A binder for the NusG-like N-terminal domain-containing protein of a Gemmatimonadaceae bacterium faced a mixed surface, with acidic and basic side chains set among leucines and phenylalanines. Covering nonpolar groups is generally favorable, but covering a charged group costs it its water, and the binder must offer a partner in exchange. All structures and all gains or losses in binding described here were computed, and none was measured.

The target sequence was: MHHADMPPFGDATWQLVYTKARAERWVELNLRRQNFLTLLPLVRGRAGFTPLFPRYVFVGIASDLSARPIAGTRGVQYIVHFGSQPARVPLEVVLDVNARMDAHGVVQLERADPEDPLFAKRARERTRALLLFAQAGFRVKSA

The starting binder, a 64-residue helical miniprotein, was: MFEEHLKAHQAYAEILEKSPKASKEEVEELKRLAREFEAVMGDTEKALKVARKIRALYFKVMTR

In silico complex, binder last:
Amino acid sequence: MHHADMPPFGDATWQLVYTKARAERWVELNLRRQNFLTLLPLVRGRAGFTPLFPRYVFVGIASDLSARPIAGTRGVQYIVHFGSQPARVPLEVVLDVNARMDAHGVVQLERADPEDPLFAKRARERTRALLLFAQAGFRVKSA
Amino acid sequence: MFEEHLKAHQAYAEILEKSPKASKEEVEELKRLAREFEAVMGDTEKALKVARKIRALYFKVMTR
Repeated sequence: MHHADMPPFGDATWQLVYTKARAERWVELNLRRQNFLTLLPLVRGRAGFTPLFPRYVFVGIASDLSARPIAGTRGVQYIVHFGSQPARVPLEVVLDVNARMDAHGVVQLERADPEDPLFAKRARERTRALLLFAQAGFRVKSA
Repeated sequence: MFEEHLKAHQAYAEILEKSPKASKEEVEELKRLAREFEAVMGDTEKALKVARKIRALYFKVMTR
């Protein structure tokens, strides 16, 4: 899905929420009601659409909002951390994922660069890549 | 337009430099790719291809 007229993604800090099983859409809706930005990229599976990164929802926290309510949101199991620091997804990853989502949030893996691990055929590999890049995120210098 | 890519590429390189998993050759290859990205930033398609190679190299090293 191409998000014309989206709020500025670059003004937000991007974190990852780990959800309860099959709660990804529920979490996305609940976070959006609280004015957080979200991404929930999907891929076609055998029985319909499934999350590109199973159990993970991207949450964008605008600079004027508190992240405090995220952990207590229904369907959220935890906010991803590395040590005591919340994960920070590098904005380049967020922008690339968003750019590949169609109007329904679906990513077509067959159109992705086969060497790009974020869009590997196996969900386990895609998720490993996401977490690795999120671990690097707080080393990314802000302006 | 590609400023966030530049910031991420710098972070990946710094992490590889300090990692016992990375060979010297792999660190230098990532830095070479980062320079290539900067050289081709005027061509969106070429720049994104280089960015994906950078992510792929970083992932390969860090997951071995």

Binder helix 1 ran past target residues L91, E92, A136, R139 and V140, while helix 3 faced D96, D116, L132 and F133. This binder was the first baseline, and a design replaced the baseline only by outranking it.

The first design combined R52K, K53E and R55K in helix 3. Binder R55 had formed salt bridges with target E92, D96 and D116 and lain against L118 and F133. R52 had touched D113, near the like charge of R100, and K53 had no lasting contact. Predicted affinity fell sharply, and the complex could not be modelled with confidence. Lysine keeps the charge but lacks the broad guanidinium group that can bridge carboxylates, a possible cause, although the accompanying changes may have contributed.

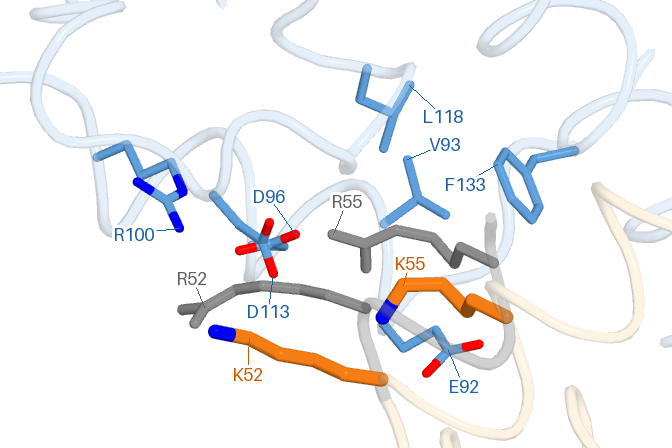
R55K and R52K near target E92, D96, R100 and D113, with old side chains gray, new ones orange and target residues blue. In every panel, a dashed line is a polar contact in that particular model; the text counts only contacts that most of the models share.

Next came E4P, Q10L and Y58H. Binder E4 had rested on target L91 and Y58 on L132 and F133, while Q10 made no regular contact. The design ranked far worse. P4 and L10 did not engage the target, and H58 only grazed A136. The smaller, more polar ring probably left the hydrophobic patch poorly covered, and proline may have disturbed helix 1.

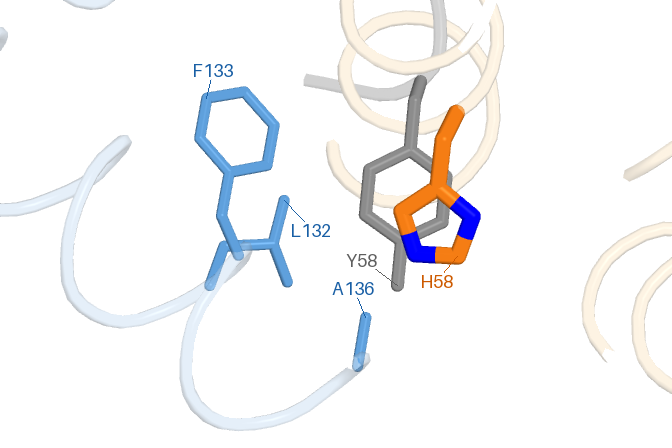
Y58H with target L132, F133 and A136.

E4M and F59M placed methionine in both contacting helices. Besides the contact of E4 with target L91, this affected binder F59, which had nestled among P117, E125, R128, A129 and L132. Computed binding went down steeply, with no reliable placement of the binder. A flexible chain may have filled that hollow less well than a ring, but the two changes could not be separated.

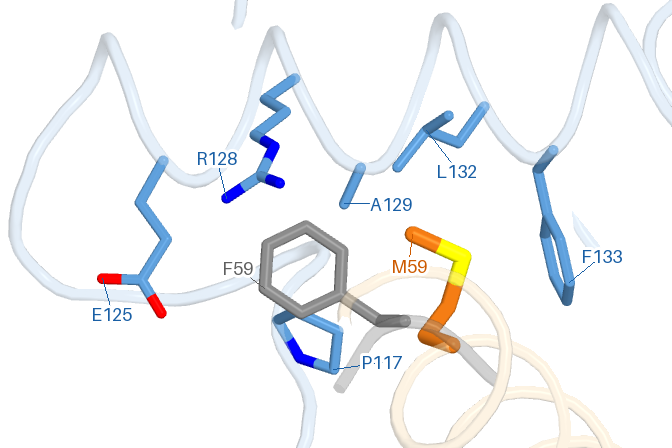
F59M among target P117, E125, R128, A129, L132 and F133.

Y12H and Y58W exchanged two tyrosines for other rings. Binder Y12 had hydrogen-bonded to target E92 and touched F133 and A136, and Y58 had covered L132 and F133. The result ranked far below the baseline. H12 bonded instead to the backbone of A136, while W58 kept the tyrosine's partners and added A136. The loss of reach at position 12 was a plausible cause, though tryptophan may also have fitted poorly.

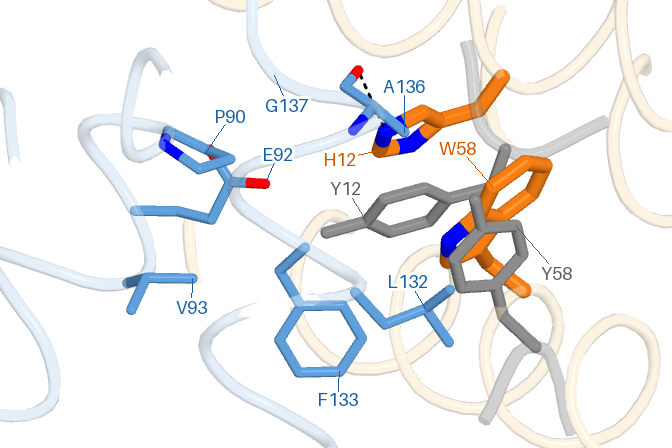
Y12H and Y58W beside target E92, L132, F133 and A136.

Y12L, paired with K53H, replaced the same link to target E92, F133 and A136 with an aliphatic side chain; binder K53 had no steady partner. There was a large fall in predicted affinity. L12 scarcely reached A136, H53 stayed unengaged, and contacts along helix 1 rearranged. Since position 53 lay outside the interface, the loss of the long, hydroxyl-bearing ring was the likelier cause.

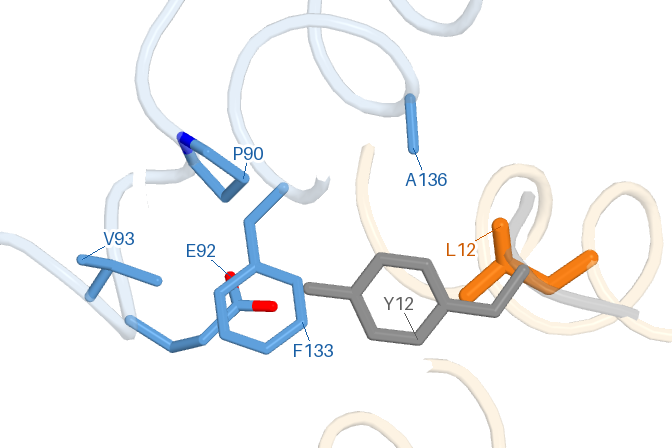
Y12L near target E92, F133 and A136.

H5Y, A8Y and A11W enlarged the face of helix 1. Binder H5 and A8 had both touched target E92, and A11 had met R139 and V140. This design ranked worse. Y5 added L95, Y8 lay against P90 and G137, and W11 kept the alanine's partners, but binder Y12 lost F133. The added bulk may have eased the helix out of its seat.

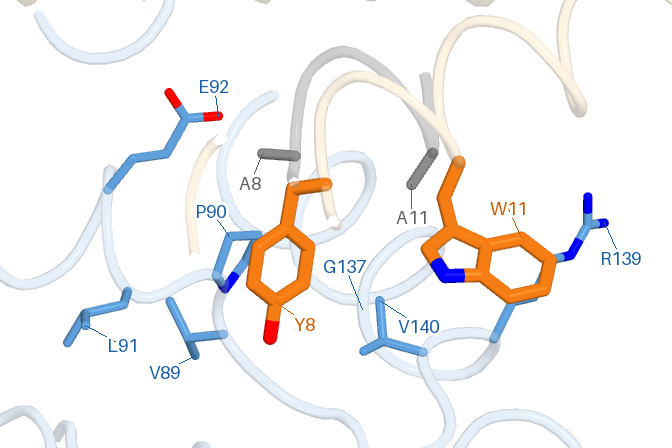
A8Y and A11W with target P90, E92, G137, R139 and V140.

Y12F and Y58D removed the hydroxyl that had bonded to target E92 and the ring that had covered L132 and F133. Computed binding dropped a long way, and the binder's position became uncertain. A carboxylate is costly to bury against hydrophobic residues, so this result could not establish how much the hydroxyl alone mattered.

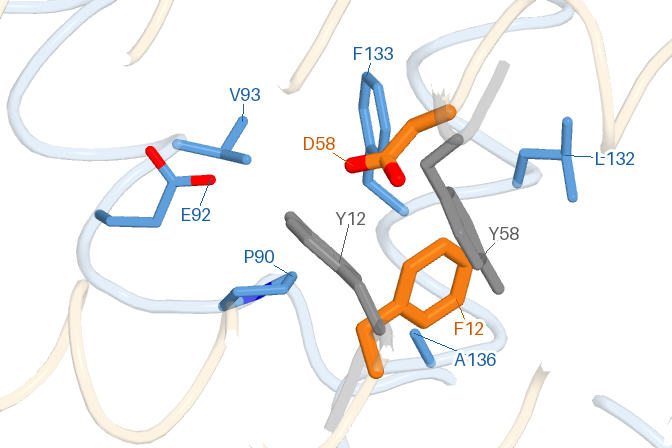
Y12F and Y58D, laid onto the baseline pose, near target E92, L132 and F133.

K49N, R55Y and F59I all fell in helix 3. Binder K49 had been free of the target, R55 had paired with its acidic cluster, and F59 had occupied the hollow by P117 and A129. The design ranked much worse and gave no trustworthy complex. Tyrosine cannot balance the acids' charge, which could explain the result without implicating isoleucine.

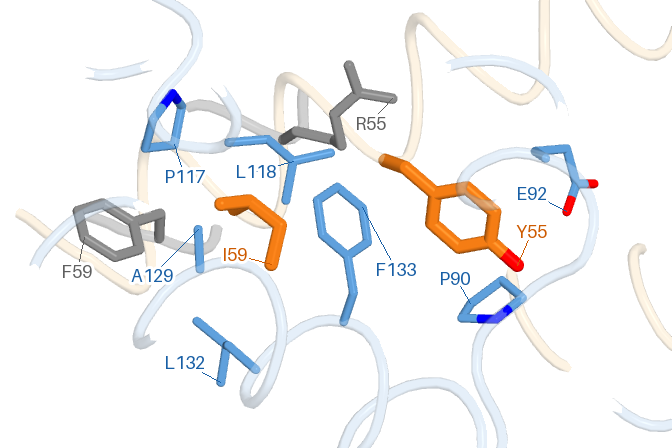
R55Y and F59I among target E92, P117, L118, A129, L132 and F133.

A11R, E14D and K18I addressed the far end of the site. Binder A11 had touched target R139 and V140, E14 had brushed K141, and K18 had sat near the like-charged R139. Predicted affinity fell. R11 hydrogen-bonded to the backbone of G137, D14 lost contact, and I18 just reached K141. Binder K7 and I15 lost V140 and R139 respectively, suggesting that any relief of repulsion was outweighed by poorer packing.

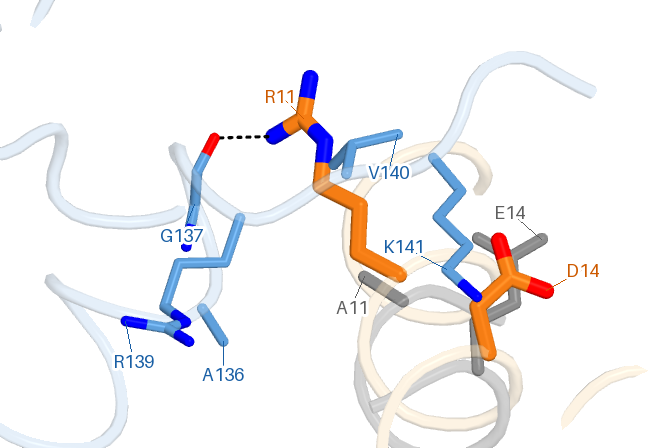
A11R and E14D beside target G137, R139, V140 and K141.

E4K and A8R added positive charge where the binder had touched target L91 and E92, while R55M removed it from between E92, D96 and D116. Computed binding went down heavily, and no dependable pose emerged. Methionine retains much of arginine's length but forms no salt bridges, and the new charges evidently did not compensate.

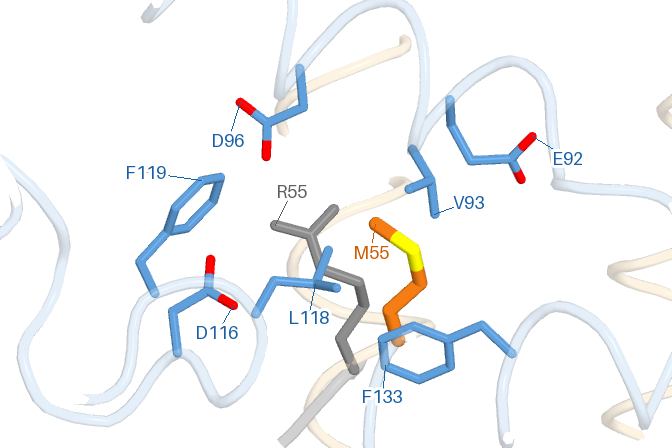
R55M with target E92, D96, D116, L118 and F133.

Q10F altered a binder residue with no settled contact, and I15T one that had leaned on target A136 and R139. The pair ranked worse. F10 found no partner, T15 made only glancing contact with R139, and the bond from binder Y12 to E92 disappeared. Threonine, smaller and less suited to a helix, probably gave weaker support.

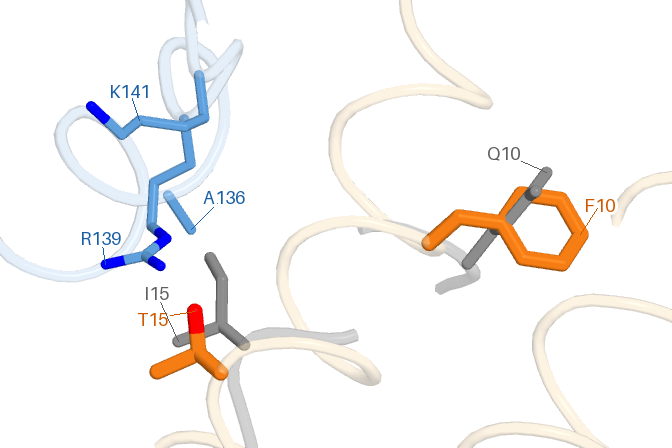
I15T and Q10F, with target A136, R139 and K141.

R52D, K53N and R55L stripped positive charge from helix 3, where binder R52 had lain near target D113 and R100, K53 had been unengaged, and R55 had held the acidic cluster. Predicted affinity was far lower, again without a credible pose. Every design that replaced R55 had behaved this way, which pointed to the arginine, although it was never changed alone.

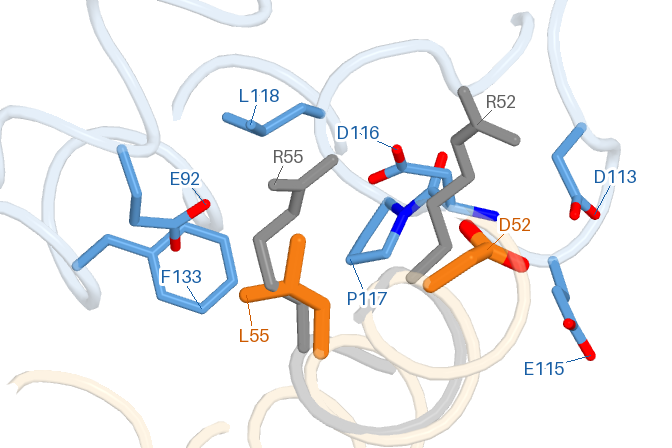
R55L and R52D, laid onto the baseline pose, near target E92, D113, D116 and F133.

A8H was then combined with F59I. Binder A8 had touched target E92, and F59 had filled the hollow lined by P117, E125, R128, A129 and L132. Computed binding went up, and the design became the baseline. The pose shifted: H8 hydrogen-bonded to the backbone of R88 and lay against P90 and G137, while binder E4 formed a salt bridge with R88 and Y12 gave up its bond to E92. I59 lost E125 and R128 but gained F133. The new attachment to the R88 loop may have driven the gain, though neither change was tested alone.

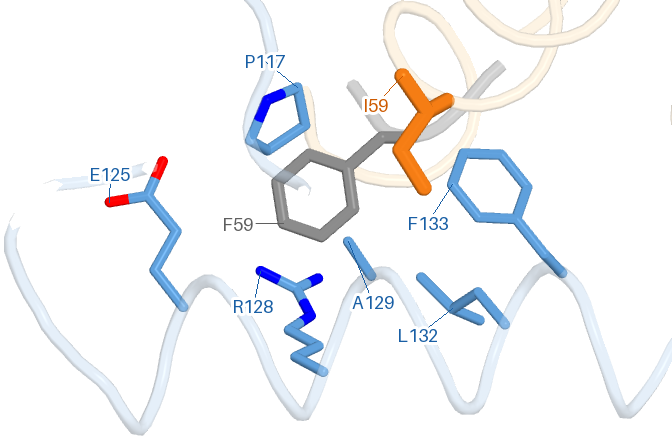
F59I among target P117, E125, R128, A129, L132 and F133.

On this baseline, H5S and L30M were joined by I59F, restoring the original ring. Binder H5 had touched target P90, L91 and E92 and bonded to the E92 backbone, L30 in helix 2 had no contact, and I59 had met P117, A129, L132 and F133. The design ranked far better, and all three changes were carried forward. S5 hydrogen-bonded to E92 and the backbone of L91, F59 regained E125 while leaving L132, and M30 stayed clear. Binder H9 now also bonded to E92, and F2 reached L95. Serine plausibly let helix 1 settle closer, but the credit could not be divided.

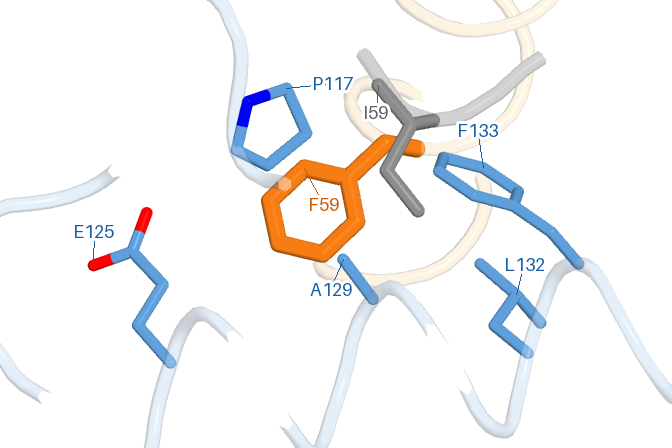
I59F among target P117, E125, A129, L132 and F133.

H8F came with A34V and E45K, both at positions away from the target. Binder H8 had bonded to the backbone of target R88 and touched P90, A136 and F138. Predicted affinity fell. F8 made broad contact, now including A134, G137 and V140, but could form no such hydrogen bond, and binder S5 lost its bond to L91. Polar fit apparently counted for more here than nonpolar surface.

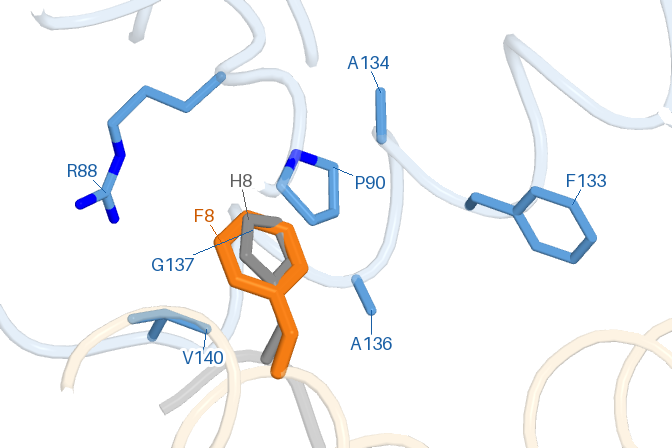
H8F near target R88, P90, A134, A136, G137 and V140.

K7L and A11Q changed binder residues that had rested on target F138 and G137, respectively. The design ranked far worse. L7 made no lasting contact, Q11 touched A136 instead, and binder E4 also lost F138. Lysine's long chain may have reached that ring where leucine could not, and glutamine, like the other large replacements for A11, may have crowded the loop.

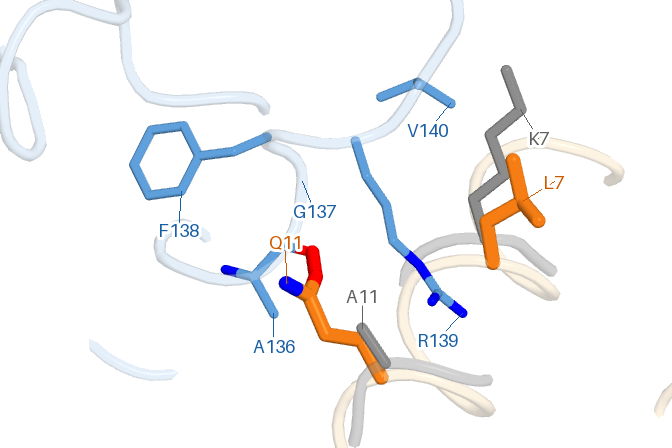
A11Q and K7L beside target A136, G137 and F138.

The best design overall therefore carried H5S, A8H and L30M. It ranked far better than the start and had a confidently predicted interface.

Its sequence was: MFEESLKHHQAYAEILEKSPKASKEEVEEMKRLAREFEAVMGDTEKALKVARKIRALYFKVMTR

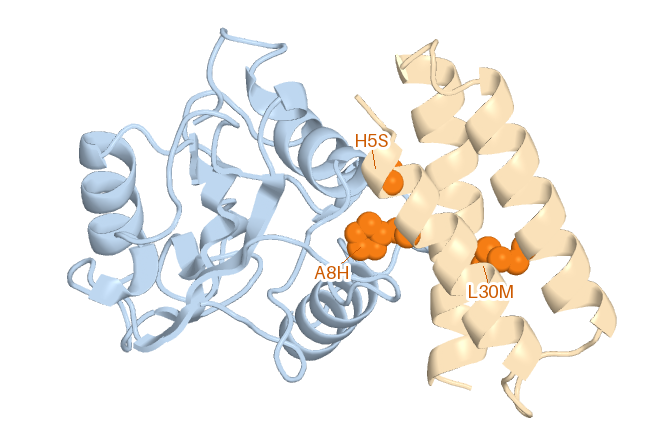
The whole final complex, with the target pale blue, the binder pale orange and the side chains that differ from the start as orange spheres.

The predictions favored a binder that matched each part of this mixed surface, although grouped changes left individual contributions uncertain. On helix 3, they favored arginine at 55 to pair with target D96 and D116, supported by R52 at D96, with tyrosine at 58 over L132 and F133 and phenylalanine at 59 by P117 and A129, where isoleucine was also tolerated. On helix 1, they favored small, polar S5 and H9 for target E92, H8 for the R88 backbone, E4 for the R88 side chain, K7 against F138, a small alanine at 11, and tyrosine at 12, which ended up bonded to the backbone of F133. They argued against replacing R55, even with lysine, substituting either tyrosine, or adding bulk to helix 1 merely to touch more of the target.